The target was phenolic acid decarboxylase, an enzyme that removes carbon dioxide from phenolic acids, and the sequence used may represent a single domain of it. The binding site lay mainly along its β-strands and the loops beside them.

Target sequence: MYVKNATTIDYRIHSGMVGGRWVKDQEVDLVALDDDVYKISWHEPTGTSVVVNVLPTRRRLHGTIFFPRWVEEAGGRTVVFQNDHLDEMRAFRDAGPTYPVLVVPEFAHLTLFEHVGTDDESVVAVPPGDPGLDVTHRQGWDQRRAAQAPE

Starting minibinder, 73 residues: GLSLENIRFIYSKDGKIRAVNDDDPDAPPRELSPEEVEELFALIDREIEESGEPVVPVIFPAEVLEELRRQAR

All structures were computed, and each change in binding reflects a model's assessment of the variant's interface rather than a measurement.

In the starting complex, the binder's third strand paired with target Met1, Val3, His109 and Thr111. Its second helix lay against target Leu30 and Tyr38, while binder Glu47 and Glu53 formed salt bridges with target Arg59 and Arg60, respectively. Each substitution was made on the best design so far, called the baseline.

## Variant 1: position 59

Introduced into the starting binder, p.Ile59Val was predicted to be a neutral change for binding. In the third strand, Ile59 had made backbone hydrogen bonds with target Met1 and Val3 and rested against Tyr2. Valine kept these interactions and added contact with target His115. Both side chains are β-branched and suit a strand, which probably made them interchangeable. The baseline was retained.

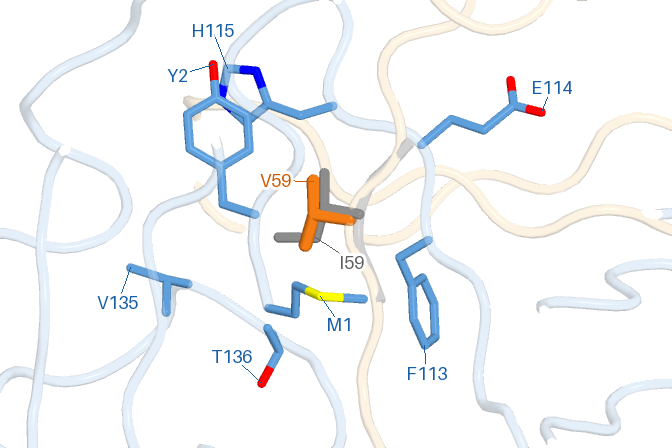
The p.Ile59Val substitution, with the old side chain in gray, the new one in orange and target residues, including Met1, Tyr2 and His115, in blue. Dashes in these pictures mark polar contacts in a single prediction; some don't hold up in repeat predictions, and the text doesn't count them.

## Variant 2: position 9

In the model, p.Phe9Arg appeared to have no effect on binding. Phe9, in the first strand, had only grazed target Leu112 and Phe113, and arginine was similarly peripheral beside Leu112 and Glu114. The binder shifted, bringing its Arg8 into a hydrogen bond with the backbone of target Thr57 but also near the like charge of target Arg59. Phe9 apparently had little to lose in this baseline, which was kept.

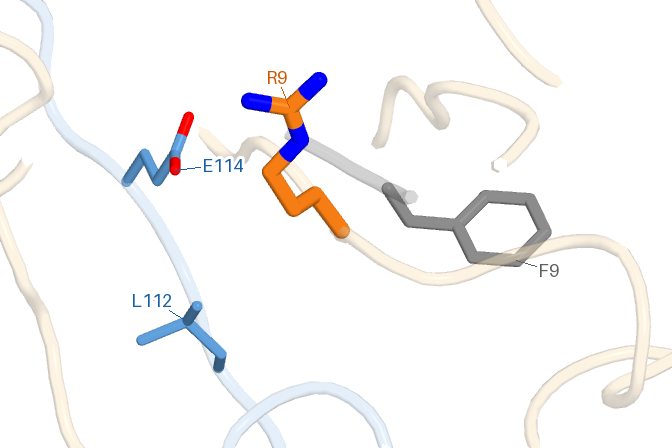
The p.Phe9Arg substitution beside target Leu112 and Glu114.

## Variant 3: position 56

Bearing p.Val56Leu, the binder was predicted to bind with unchanged strength. Leucine preserved the third strand's backbone hydrogen bonds to target His109 and Thr111 and its contact with Leu61, although it lost valine's contact with Ala108. The position seemed to tolerate a larger aliphatic side chain while the strands stayed paired. Valine remained in the baseline.

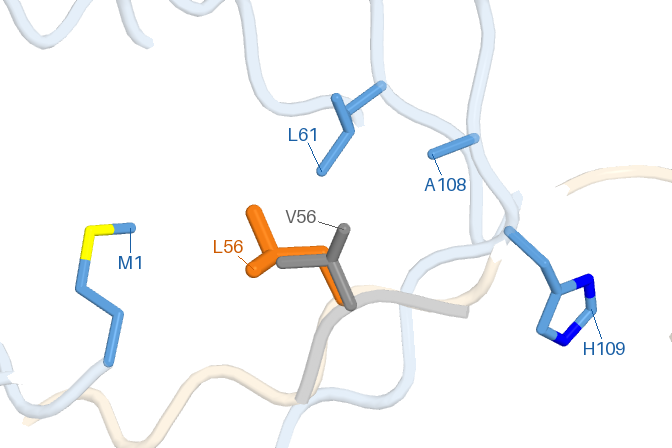
The p.Val56Leu substitution with target Leu61, Ala108 and His109.

## Variant 4: position 48

Applied to the baseline, p.Ile48Ala was predicted to be beneficial for binding. Ile48, in the first helix, had been only marginally in contact with target His109 and Arg145, and alanine just brushed His109. The gains lay elsewhere: binder Phe9 formed a backbone hydrogen bond with target Glu114, Tyr11 met target His115, and Ile17 met target Phe113. A smaller, helix-favoring residue may have let the binder settle closer. This variant became the baseline.

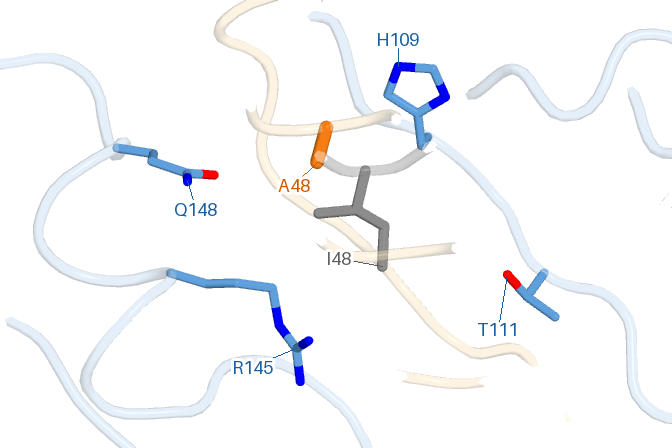
The p.Ile48Ala substitution near target His109 and Arg145.

## Variant 5: position 8

For p.Arg8Lys, predicted binding was weakened relative to the baseline. Arg8, in the first strand, had formed a salt bridge with target Glu114. Lysine kept the bridge and also lay against that glutamate, so the contacts did not explain the decline. Arginine's broader guanidinium group may have offered better hydrogen-bond geometry, and it was retained.

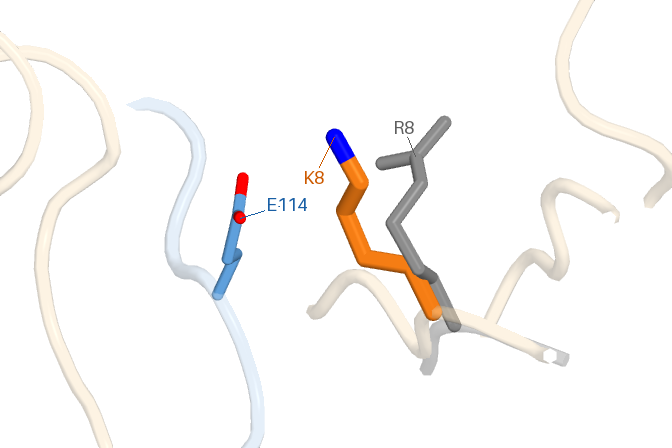
The p.Arg8Lys substitution beside target Glu114.

## Variant 6: position 65

Introducing p.Leu65Lys was a setback for predicted binding. From the second helix, Leu65 had touched target Tyr38 and Glu114, whereas lysine touched only Tyr38 and formed no salt bridge. Binder Phe60 moved onto target Tyr38, losing Leu30, Leu112 and its backbone hydrogen bond with His115. A charged side chain probably disrupted this largely nonpolar cluster, and the substitution was discarded.

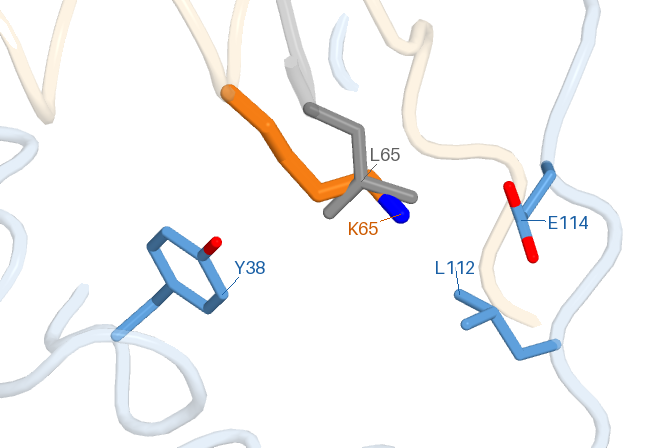
The p.Leu65Lys substitution with target Tyr38, Leu112 and Glu114.

## Variant 7: position 57

The p.Pro57Tyr substitution appeared to improve binding in the model. Pro57, in the third strand, had made a backbone hydrogen bond with target Met1 and contacted Phe113. Tyrosine kept both and reached target Thr111. Binder Ile10 also gained contact with target Glu114, while Tyr11 lost contact with His115. A flat aromatic ring may have fitted this surface well, and tyrosine suits a strand better than proline does. It was carried forward with Ala48.

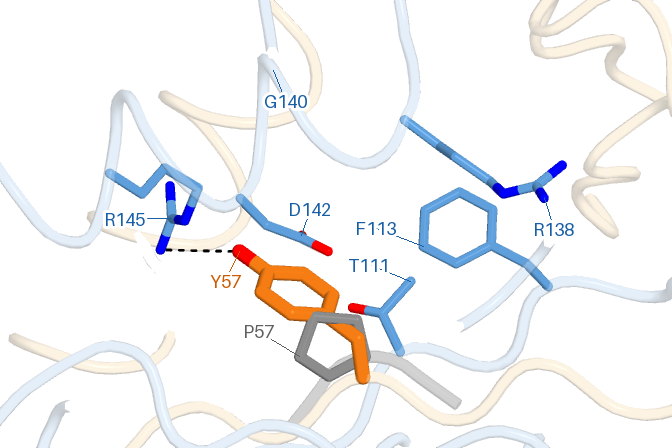
The p.Pro57Tyr substitution with target Thr111 and Phe113.

## Variant 8: position 11

With p.Tyr11Leu, the binder was expected to bind about as strongly as before. Tyr11, in the first strand, had rested on target Phe113 and paired with the backbone of Glu114. Leucine lost the Phe113 contact but kept the pairing and added a backbone hydrogen bond to target His115. The loss and gain may have offset each other, and the baseline stood.

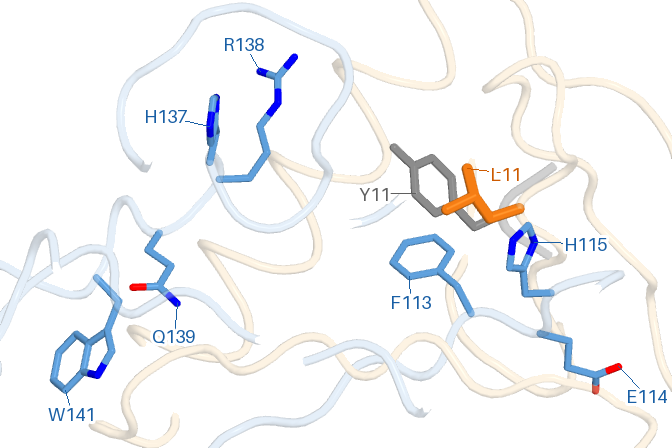
The p.Tyr11Leu substitution near target Phe113, Glu114 and His115.

## Variant 9: position 61

The model predicted p.Pro61Asp to be beneficial for binding. At the end of the third strand, proline had lain against target Tyr2, Val3, Gly117 and Thr118. Aspartate formed a backbone hydrogen bond with Val3, contacted Lys4 and hydrogen-bonded to Thr118. Unlike proline, it has a backbone NH and a polar side chain, which plausibly extended the strand pairing and secured the adjacent loop.

Binder Tyr11 also gained hydrogen bonds to target His115 and Asp134, though some contacts were lost, including that of Tyr57 with target Phe113. Asp61 joined Ala48 and Tyr57 in the baseline.

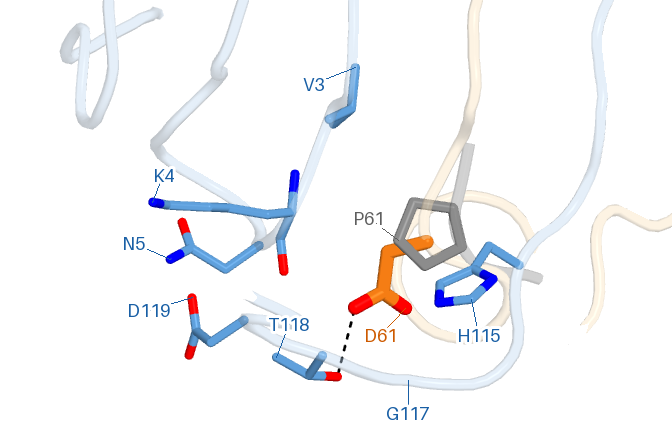
The p.Pro61Asp substitution with target Val3, Lys4 and Thr118.

## Variant 10: position 69

Relative to this baseline, p.Arg69Ala weakened predicted binding. Arg69 had extended from the second helix to form a salt bridge with target Glu114. Alanine, short and uncharged, made only glancing contact with target Tyr38. Loss of the ion pair was the likely cause, and arginine was kept.

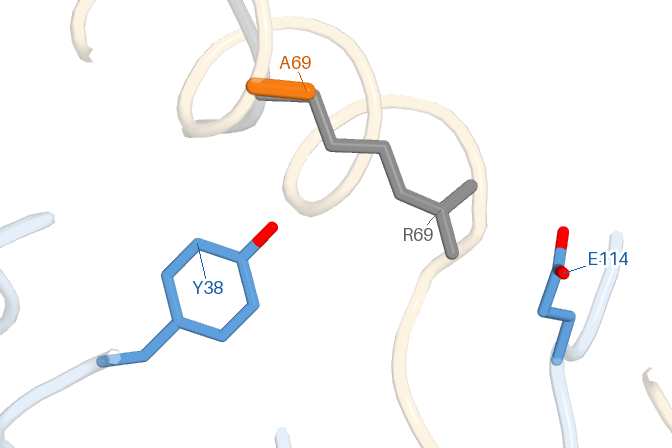
The p.Arg69Ala substitution with target Tyr38 and Glu114.

## Variant 11: position 44

Introduced into the baseline, p.Ile44Val was computed to be neutral for binding. Ile44, in the first helix, had leaned on target Thr111, and valine leaned on His109 instead. Binder Tyr57 regained target Phe113, while Tyr11 lost its hydrogen bond to target Asp134. These exchanges apparently balanced, and the baseline did not change.

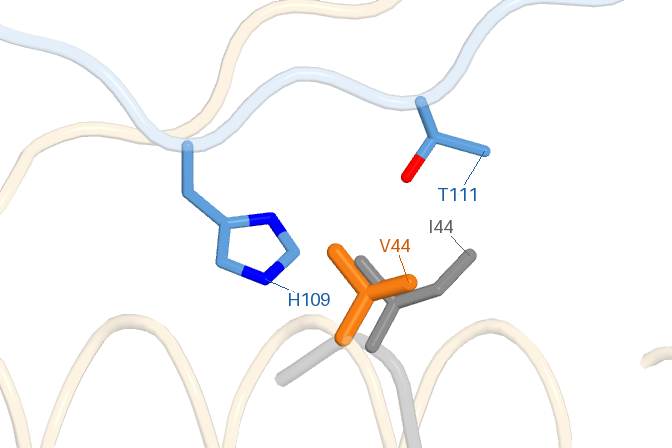
The p.Ile44Val substitution beside target His109 and Thr111.

## Variant 12: position 9

In the model, p.Phe9Lys appeared to impair binding. Phe9 by now lay against target Phe113 and paired with the backbone of Glu114, but lysine scarcely reached Glu114. Binder Ile10 took over both interactions, suggesting that the first strand had slipped, and Arg8 lost its salt bridge to Glu114. Arginine had been tolerated when position 9 was peripheral, so the ring may have mattered only once it engaged the target. Phenylalanine was retained.

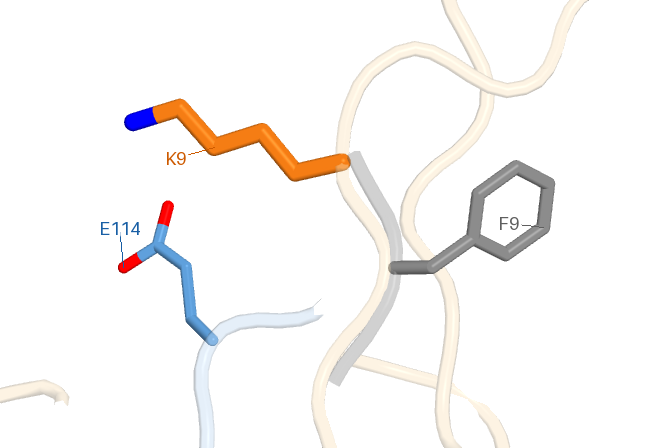
The p.Phe9Lys substitution near target Glu114, with the old binder laid onto the new pose.

## Variant 13: position 68

Bearing p.Leu68Arg, the binder was predicted to bind far less strongly. Leu68, in the second helix, had nestled among target Leu30, Val31, Ala32 and Tyr38. Of these, arginine kept only Leu30, and it hydrogen-bonded to the backbones of target Ala6 and Leu30. Those bonds probably could not repay the cost of placing a charge on a hydrophobic patch and leaving much of it uncovered. The baseline was kept.

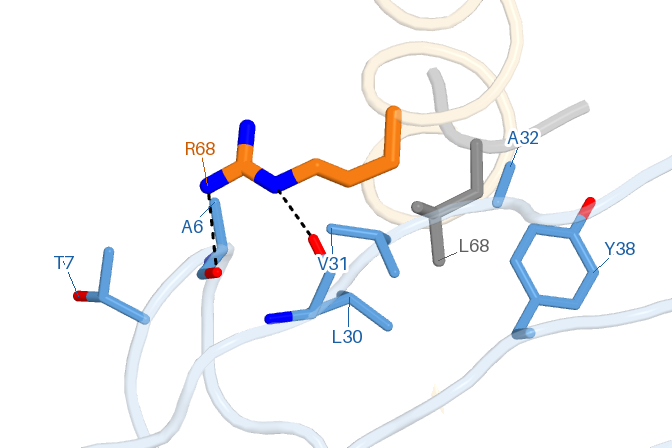
The p.Leu68Arg substitution with target Ala6, Leu30, Val31, Ala32 and Tyr38.

## Variant 14: position 57

Applied to the baseline, p.Tyr57Met was predicted to be strongly detrimental to binding. Methionine kept tyrosine's backbone hydrogen bond with target Met1 and its contact with Thr111, and added Phe113 and Trp141, so the local contacts did not account for the result. Elsewhere, binder Tyr11 lost its hydrogen bonds to target His115 and Asp134, though it gained one to Val116. The rigid ring may have supported the wider interface better than a flexible chain did. Tyrosine stayed.

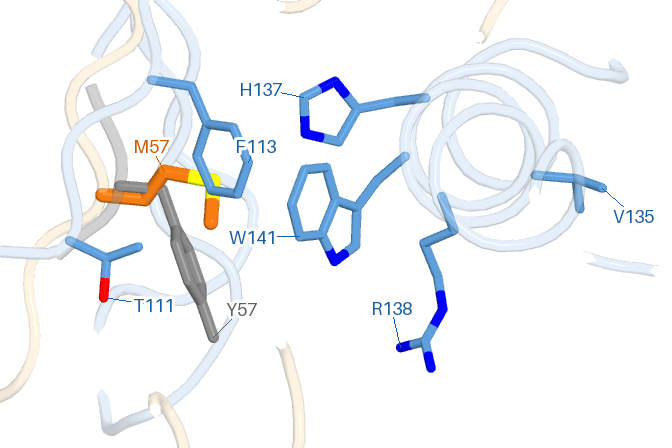
The p.Tyr57Met substitution with target Thr111, Phe113 and Trp141.

## Variant 15: position 61

For p.Asp61Asn, predicted binding was essentially unchanged from the baseline. Asparagine preserved the hydrogen bonds to the target's Val3 backbone and to Thr118, and added others to the backbones of Lys4 and Gly117. This suggested that hydrogen bonding mattered more here than negative charge. Aspartate was retained.

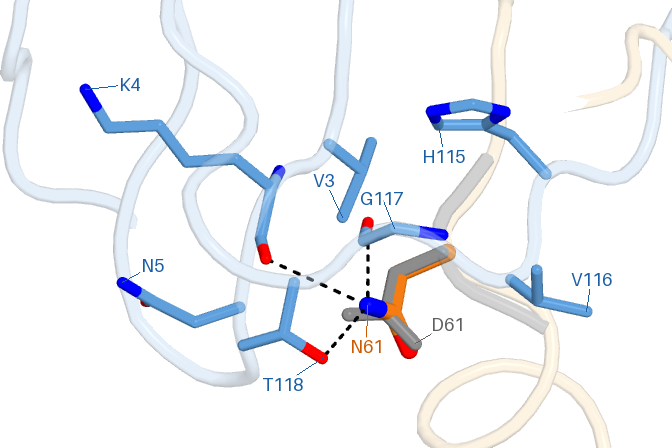
The p.Asp61Asn substitution with target Val3, Lys4, Gly117 and Thr118.

## Variant 16: position 58

Introducing p.Val58Asp was a major setback for predicted binding. In the middle of the third strand, Val58 had fitted against target Met1 and Leu110 and paired with the backbones of Thr111 and Phe113. The variant could not be placed reliably on the target, so its contacts were unknown. Aspartate favors strands poorly and is costly to bury among nonpolar residues, either of which could have contributed. It was not adopted.

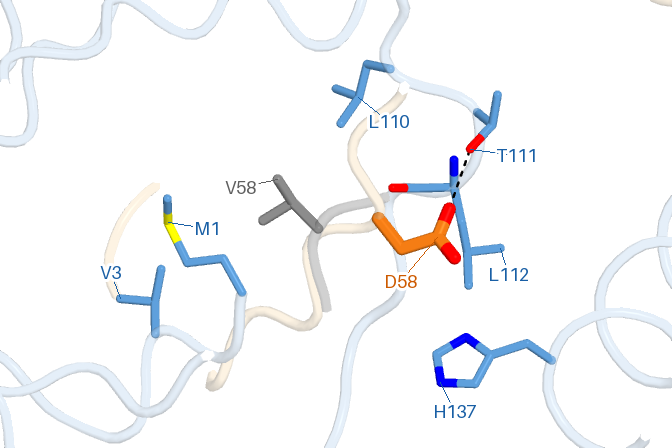
The p.Val58Asp substitution with target Met1, Leu110 and Thr111.

## The resulting design

The best design was variant 9, which combined p.Ile48Ala, p.Pro57Tyr and p.Pro61Asp. It was predicted to bind far better than the starting binder, and its interface was modelled with confidence.

Final sequence: GLSLENIRFIYSKDGKIRAVNDDDPDAPPRELSPEEVEELFALIDREAEESGEPVVYVIFDAEVLEELRRQAR

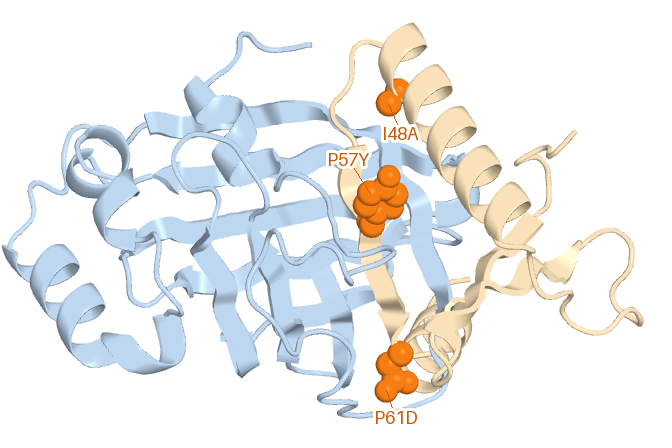
The whole final complex, with the target in pale blue, the binder in pale orange and the side chains that differ from the start as orange spheres.

The predictions favored a binder whose third strand paired with both the target's N-terminal strand and its His109 to His115 strand. Along that binder strand, they favored nonpolar valine at position 58, tyrosine at 57, and a hydrogen-bonding aspartate or asparagine at 61. Modest aliphatic exchanges were tolerated at 56 and 59, and at 44 in the first helix, where small alanine was preferred to isoleucine at 48. Binder Leu65 and Leu68 suited the hydrophobic surface around target Tyr38, Phe9 suited target Phe113, and arginines at 8 and 69 were favored as partners for target Glu114.

The changes to avoid, according to the predictions, were charge at binder positions 58, 65 and 68, methionine at 57, lysine at 8 or an engaged position 9, and loss of the salt bridge from 69. Overall, the modelled target preferred continuous backbone pairing, nonpolar side chains on its nonpolar patches, and charges placed where they met an opposite charge or a hydrogen-bonding partner outside those patches.